The target was a zinc-binding protein from the TACK group.

Target sequence: MKVKPKIGVVSCSGECCSLGTVSRVATRMVLEDLAFGETVTICLPLFLAGDSGERMFAEKFPTVAVDGCHKLCAKKAIEKYSGETAASVDVEELLDSWGEKPPASRRELNINDQAQSYRVAREIAREIEAVKEALDG

Starting binder sequence: QSAEELVREARRILDDSEAAAPYRDSVLEMLRDALAQIRKYEREDRRRRRRGGSSSSLAARRARALHRLIAYFVRRLRREFA

A model of the two together, with the target as the first chain:
């Protein structure tokens, strides 16, 4: 039986717009609900402070970056200091492709925003499955 | 309360509330998808147990976590629209 690595999932930390909040809420649903036990996330402050172990994150774990917007900050940070991401999710692009508006509040998500975040989490889970299949290939 | 009973209750609340009408299709779609994921994980857990699994699997834990997520949505709906 082969031991497969856990899949890394790193979300946007932005508090300046609601898209960042969606990325974090969706990522939590992935870590705790949809992909529990096969996913792991980064300690971003430790990573940025230069901890050698945390800087190895994308080398240890095939990593899905989950960004709130087109600036792709989580993807860029991982690739600058650790390694290539295995996949990249842009929440702004997803919502736009669905014809959906981002949440009105940067921090308080109503029930529709929570349902929207779940749909984003399902897309992240699909990307995780694609990454796992590529590893087998 | 089963995840199926919770989703039925959510539908009743959404159907009976004018204030919830803009959210009805979006929330129901999410809840039905979550229920489908619960059923998928329950099938995976049953397969693992037939092959000699002796304790709670990751699939069973994911199904329980999704059940709690559905329950959370229903509590929100009761509070806001019922």
């Amino acid at each position: 039986m082969k031991v497969k690595p856990k899949i890394g999932v790193v979300s946007c930390s932005g508090e300046c717009c609601s898209l960042g909040t969606v990325s974090r809420v969706a990522t939590r649903m992935v870590l705790e609900d949809l992909a529990f036990g096969e996913t792991v996330t980064i300690c971003l402050p430790l990573f940025l402070a230069g901890d050698s172990g945390e800087r190895m994150f994308a080398e240890k774990f095939p990593t899905v970056a989950v960004d709130g917007c087109h600036k792709l900050c989580a993807k860029k940070a991982i690739e600058k200091y650790s390694g290539e991401t295995a996949a990249s999710v842009d929440v702004e692009e997803l919502l736009d492709s669905w014809g959906e508006k981002p949440p009105a509040s940067r921090r308080e998500l109503n029930i529709n925003d929570q349902a929207q975040s779940y749909r984003v989490a399902r897309e992240i889970a699909r990307e995780i499955e694609a990454v796992k299949e590529a590893l087998d290939g | 309360q089963s995840a199926e009973e919770l989703v039925r209750e959510a539908r009743r609340i959404l159907d009976d509330s004018e204030a919830a009408a803009p959210y009805r299709d979006s929330v129901l779609e999410m809840l039905r998808d979550a229920l489908a994921q619960i059923r998928k994980y329950e099938r995976e857990d049953r397969r693992r147990r037939r092959r000699g699994g002796s304790s709670s699997s990751l699939a069973a834990r994911r199904a329980r976590a999704l059940h709690r997520l559905i329950a959370y949505f229903v509590r929100r709906l009761r509070r806001e629209f019922a």

All structures and outcomes described here were computed, and none was checked by experiment.

## Design 1: Leu58 to Arg

Swapping Leu58 to Arg in the binder's third helix was predicted to destabilize the complex relative to the starting binder, which remained the reference (the best design so far). The leucine had rested against Phe36 and Gly37 in a target loop. Arginine left Phe36, hydrogen-bonded to the backbone of Gly37 and lay against Gly37 and Glu38. A cation beside a glutamate looked reasonable, and the contacts gave no clear cause for the decline.

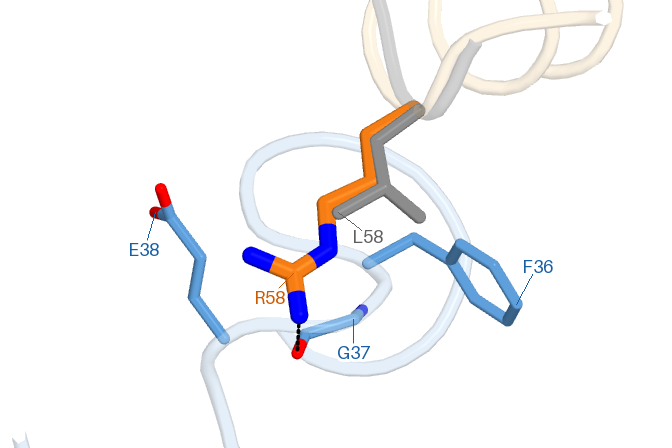
Binder Leu58 to Arg beside target Phe36, Gly37 and Glu38, with the old side chain in gray, the new one in orange and target residues in blue. These views use one predicted model apiece and draw its polar contacts as dashes; the text follows the consensus of the predictions, so the two can differ.

## Design 2: Tyr23 to Leu

The swap of Tyr23 to Leu, in the second helix, left predicted stability about the same and was not kept. Leucine preserved the tyrosine's contact with target Asn112 and also reached Ile111, while binder Val27 lost touch with Ile111. One aliphatic contact may simply have replaced another.

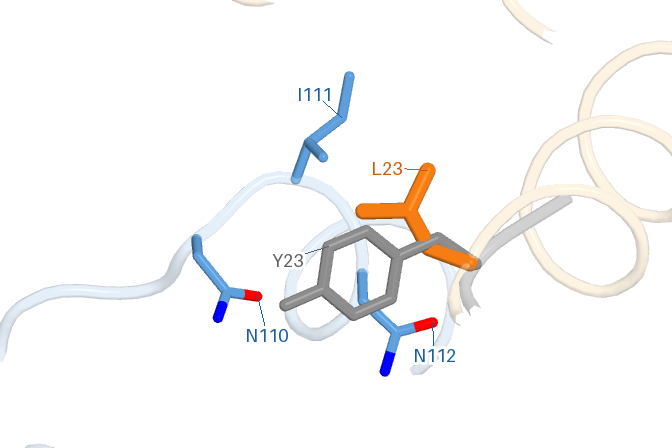
Binder Tyr23 to Leu, with target Asn110, Ile111 and Asn112.

## Design 3: Ala34 to Phe and Ala65 to Val

Together, Ala34 to Phe and Ala65 to Val were predicted to destabilize the complex severely, and both were dropped. In the reference, binder Ala34 sat against target Tyr118 and hydrogen-bonded to it through the backbone, while Ala65 touched target Asp33. The new design could not be placed reliably on the target, so there were no contacts to compare. Crowding by the larger side chains was plausible, but neither swap could be singled out.

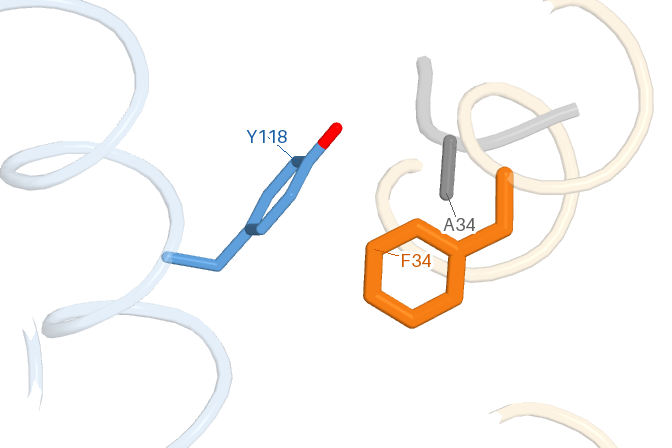
Binder Ala34 to Phe, with target Tyr118.

## Design 4: Ser26 to Tyr

Changing Ser26 to Tyr in the second helix was predicted to stabilize the complex, and this design became the reference. Serine had hydrogen-bonded to target Asn112 and Arg119. Tyrosine gave up those bonds, formed one with Glu100 and spread across Glu100, Asn112, Ala115 and Gln116. Binder Arg76 also came against target Ile111. The gain probably arose because a broad ring with a polar tip could both cover the target helix and reach the acidic loop residue beside it.

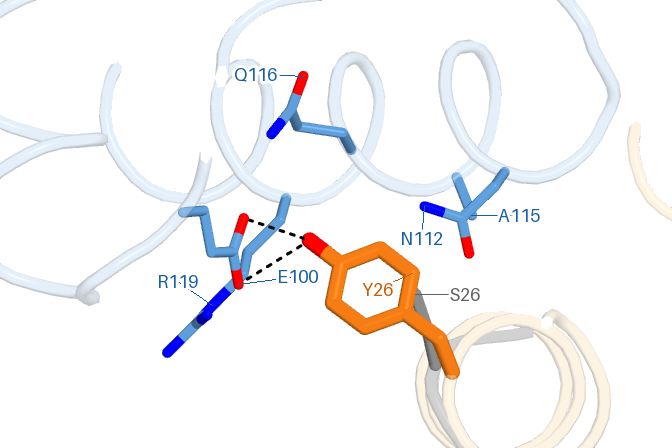
Binder Ser26 to Tyr, with target Glu100, Asn112, Ala115, Gln116 and Arg119.

## Design 5: Leu69 to Phe

A less stable complex was predicted for Leu69 to Phe, in the third helix, and the leucine stayed. Phenylalanine kept the contact with target Tyr118 and added Met29. Farther along, binder Arg76 met target Asn110 and binder Phe81 met Ile111, but binder Phe73 lost target Ala115. The larger, stiffer side chain may have shifted the helix into a poorer fit despite the added contacts.

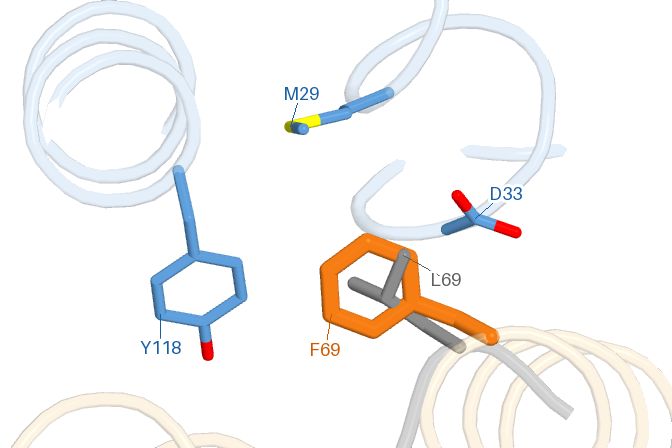
Binder Leu69 to Phe, with target Met29, Asp33 and Tyr118.

## Design 6: Ala65 to Gly

Replacing Ala65 with Gly made no appreciable difference to predicted stability, so the reference stood. Without the methyl group, this third-helix position only grazed target Asp33. Binder Arg62 now touched that aspartate, and binder Tyr26 reached target Arg119. The methyl's contact appeared to be dispensable.

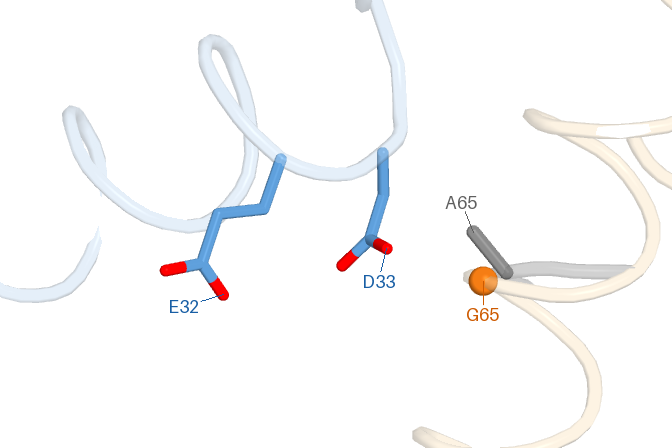
Binder Ala65 to Gly, with target Glu32 and Asp33.

## Design 7: Arg61 to Met

With Arg61 swapped to Met, the complex was predicted to be about as stable as the reference, which was retained. Both side chains leaned from the third helix onto target Phe36. Methionine resembles the hydrocarbon stem of arginine, which suggested that this contact did not depend on charge.

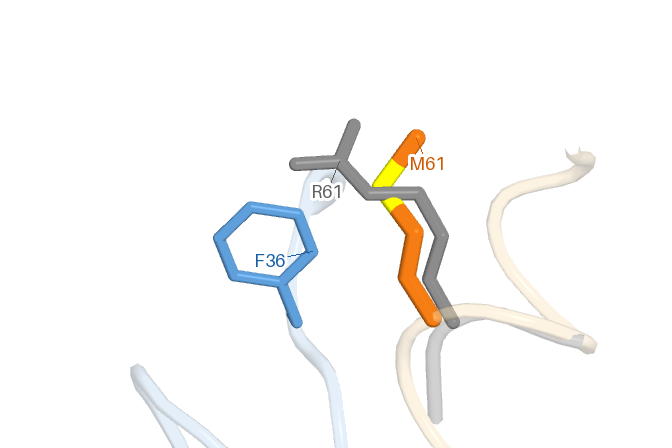
Binder Arg61 to Met, with target Phe36.

## Design 8: Tyr72 to Met

Tyr72 to Met was predicted neither to stabilize nor to destabilize the complex, and it was not carried forward. The tyrosine, in the third helix, had only brushed target Gln114, and methionine made no lasting contact. Although binder Arg76 picked up target Asn110, position 72 seemed too peripheral to matter much.

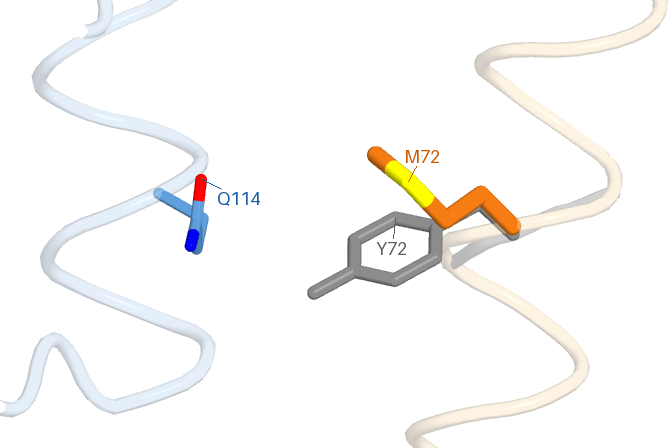
Binder Tyr72 to Met, with target Gln114.

## Design 9: Tyr26 to Leu and Leu69 to Phe

Combining Tyr26 to Leu with Leu69 to Phe was predicted to destabilize the complex greatly, and neither swap was kept. Leu26 still touched target Ala115 and Gln116 but lost Asn112 and Glu100, including the hydrogen bond. Phe69 again lay against target Met29 and Tyr118, while binder Tyr23 lost target Ile111 and binder Phe73 lost Ala115. Phe69 alone had cost less on the same reference, so the extra damage probably came from giving up the reach and hydroxyl of Tyr26.

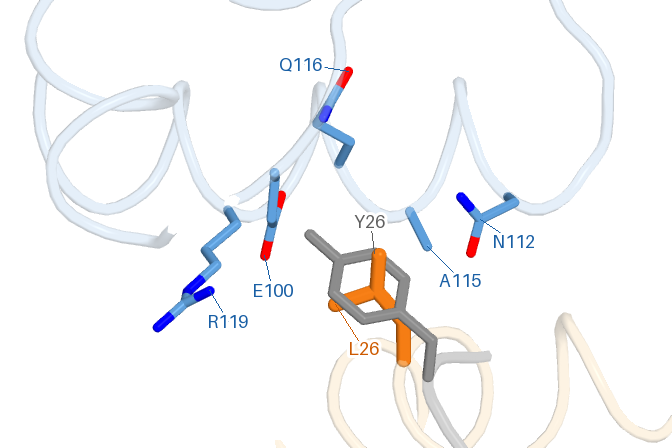
Binder Tyr26 to Leu, with target Glu100, Asn112, Ala115, Gln116 and Arg119.

## Design 10: Ala65 to Gly and Ala82 to Gln

The pair Ala65 to Gly and Ala82 to Gln was predicted to stabilize the complex, and both swaps entered the new reference. Gly65 scarcely met target Asp33, and position 82, at the binder's C-terminus, had no persistent target contact before or after.

The differences lay elsewhere. Binder Arg62 left target Ala35 and gained a salt bridge with Glu129, though it also neared the like-charged Lys132. Binder Leu58 moved from target Phe36 to Glu38, and binder Tyr41 lost its hydrogen bond to the backbone of target Leu34. Since Gly65 alone had been neutral, the gain appeared to require Gln82, alone or in combination. The new salt bridge may have helped, but the contacts did not show how the swaps produced it.

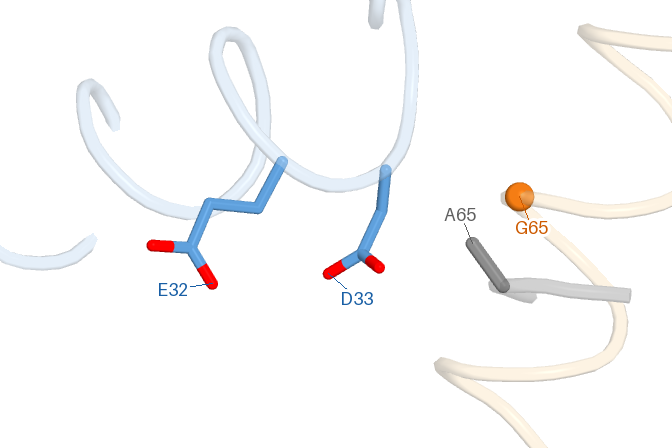
Binder Ala65 to Gly, with target Glu32 and Asp33.

## Design 11: Leu69 to Phe

On the new reference, Leu69 to Phe was predicted to destabilize the complex and was set aside. Here leucine touched target Met29, Asp33 and Tyr118, whereas phenylalanine missed Asp33. Binder Tyr41, Leu58 and Arg62 largely returned to their earlier partners, and the salt bridge from Arg62 to target Glu129 disappeared. As before, the ring seemed to disturb the fit well beyond its own position.

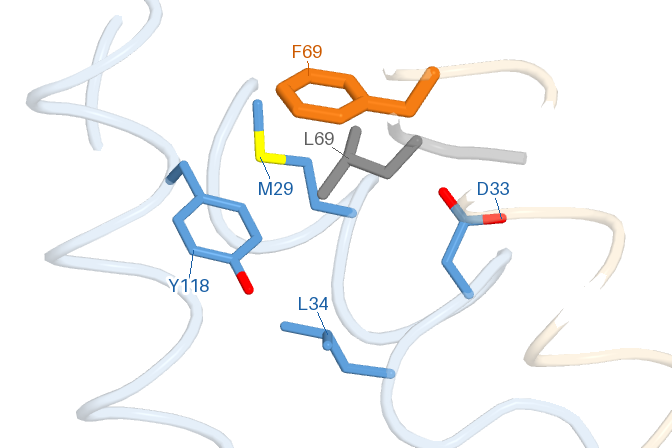
Binder Leu69 to Phe, with target Met29, Asp33, Leu34 and Tyr118.

## Design 12: Gly65 to Glu and Phe73 to Trp

Predicted stability fell when Gly65 to Glu was paired with Phe73 to Trp, leaving the reference unchanged. Glu65 put a negative charge against target Asp33, and binder Arg68 lost both its salt bridge to that residue and its hydrogen bond to the backbone of target Glu32. Trp73 kept target Ile111 but exchanged Gln114 and Ala115 for Tyr118. The bridge from binder Arg62 to target Glu129 also went. Charge repulsion, the bulkier ring or both could have been responsible.

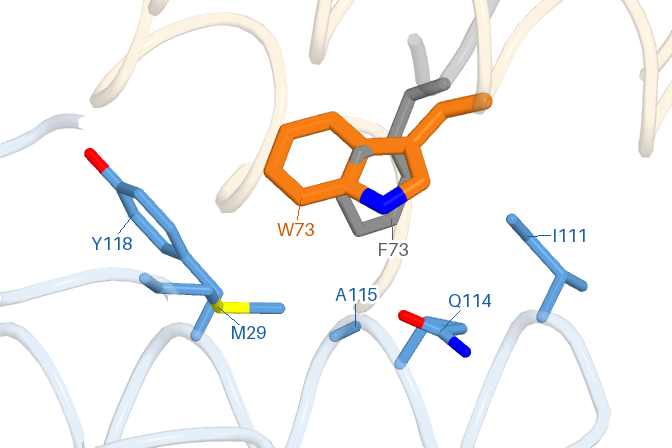
Binder Phe73 to Trp, with target Met29, Ile111, Gln114, Ala115 and Tyr118.

## Design 13: Met30 to Ala and Leu69 to Phe

The design carrying Met30 to Ala and Leu69 to Phe was predicted to destabilize the complex and was not adopted. Met30, in the second helix, had spanned target Ala115 and Tyr118, but alanine reached only Ala115. Phe69 again missed target Asp33, and binder Arg62 again lost Glu129. Because Phe69 alone had caused a similar decline, the cost of shortening Met30 remained uncertain.

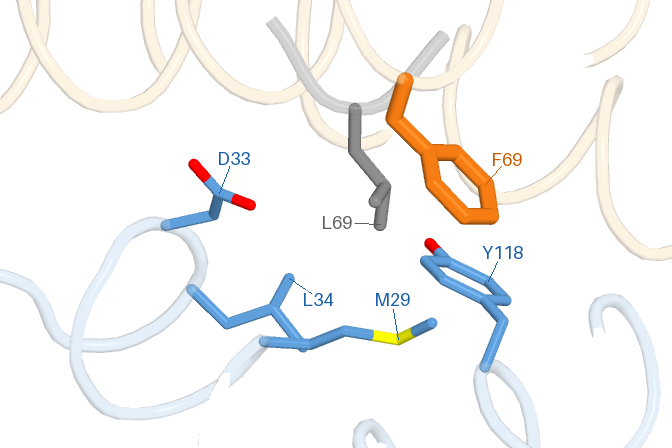
Binder Leu69 to Phe, with target Met29, Asp33, Leu34 and Tyr118.

## Design 14: Gln37 to Leu and Leu58 to Asp

Swapping Gln37 to Leu along with Leu58 to Asp left the complex about as stable in the prediction, and neither was retained. Leu37, in the second helix, lay against target Arg122 as glutamine had. Asp58 kept the contact with target Glu38 despite their matching charges, and binder Phe81 gained target Ile111. Both swaps seemed tolerated, although opposing effects could have cancelled.

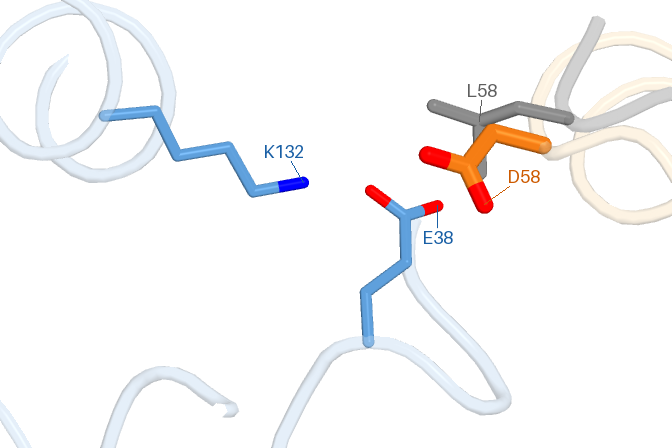
Binder Leu58 to Asp, with target Glu38 and Lys132.

## Design 15: Leu58 to Asp

By itself, Leu58 to Asp was also predicted to leave stability essentially unchanged, and the reference held. Aspartate again took the leucine's place beside target Glu38, while binder Arg61 lost target Phe36. Water may have screened the repulsion between the acids. The result also implied that Gln37 to Leu had done little in the preceding design.

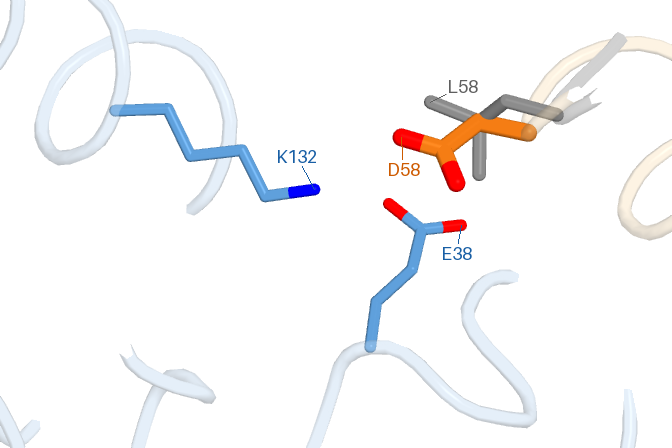
Binder Leu58 to Asp, with target Glu38 and Lys132.

## Design 16: Arg62 to Tyr

The swap of Arg62 to Tyr, in the third helix, was predicted to destabilize the complex, so arginine stayed. It had formed salt bridges with target Glu38 and Glu129 while sitting near Lys132. Tyrosine instead hydrogen-bonded to Lys132 and lay against Leu34, Ala35 and Glu38. Binder Arg61 took up a salt bridge with Glu38, but binder Asp33 no longer rested on target Tyr118, nor binder Leu69 on target Met29. Pairing with the glutamates was probably worth more than relieving the repulsion from the lysine.

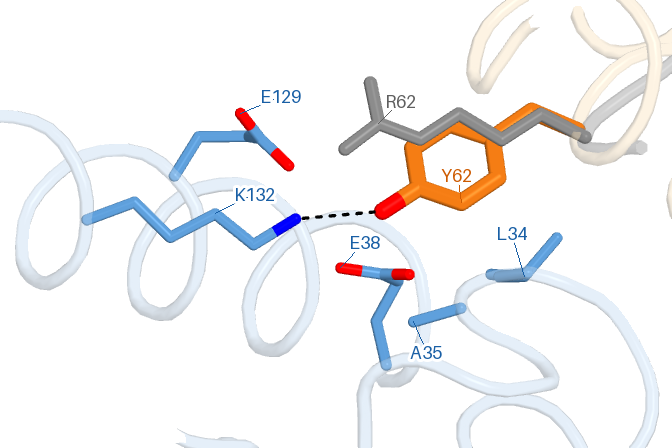
Binder Arg62 to Tyr, with target Leu34, Ala35, Glu38, Glu129 and Lys132.

## What the predictions favored

The best overall was design 10, which carried Ser26 to Tyr, Ala65 to Gly and Ala82 to Gln. It was predicted to form a more stable complex than the starting binder, with a confidently modelled interface.

Final binder sequence: QSAEELVREARRILDDSEAAAPYRDYVLEMLRDALAQIRKYEREDRRRRRRGGSSSSLAARRARGLHRLIAYFVRRLRREFQ

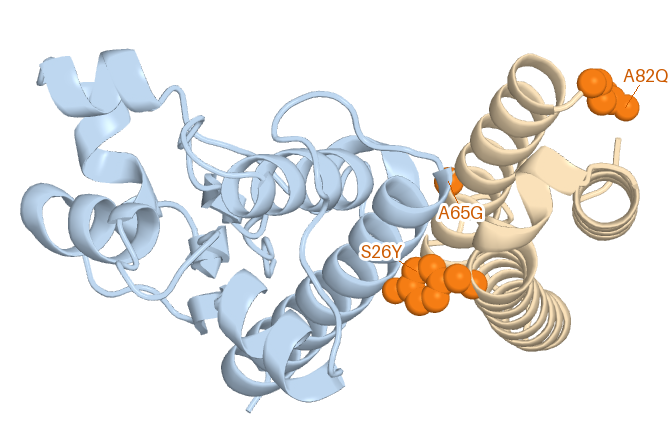
The whole final complex, with the target in pale blue, the binder in pale orange and the side chains that differ from the start as orange spheres.

The predictions favored a binder whose second and third helices covered the target's helical surface from Ile111 to Arg122. Binder Tyr23, Val27, Met30, Ala34, Leu69 and Phe73 supplied largely nonpolar contacts around target Ile111, Ala115 and Tyr118, and binder Asp33 bonded to Tyr118 and Arg122. The clearest preferences were for tyrosine at binder position 26, long and polar enough to reach target Glu100; arginine at 62, between target Glu38 and Glu129; and leucine at 69. Binder positions 23, 37, 61 and 72 tolerated the substitutes tried, while the benefit of Gly65 with Gln82 remained unexplained.

The predictions argued against phenylalanine at 69, tyrosine at 62, leucine at 26 and arginine at 58, although aspartate at 58 was tolerated. On the weaker evidence of paired swaps, they also favored keeping positions 34 and 65 small, keeping an acid at 65 away from target Asp33, and retaining phenylalanine rather than tryptophan at 73.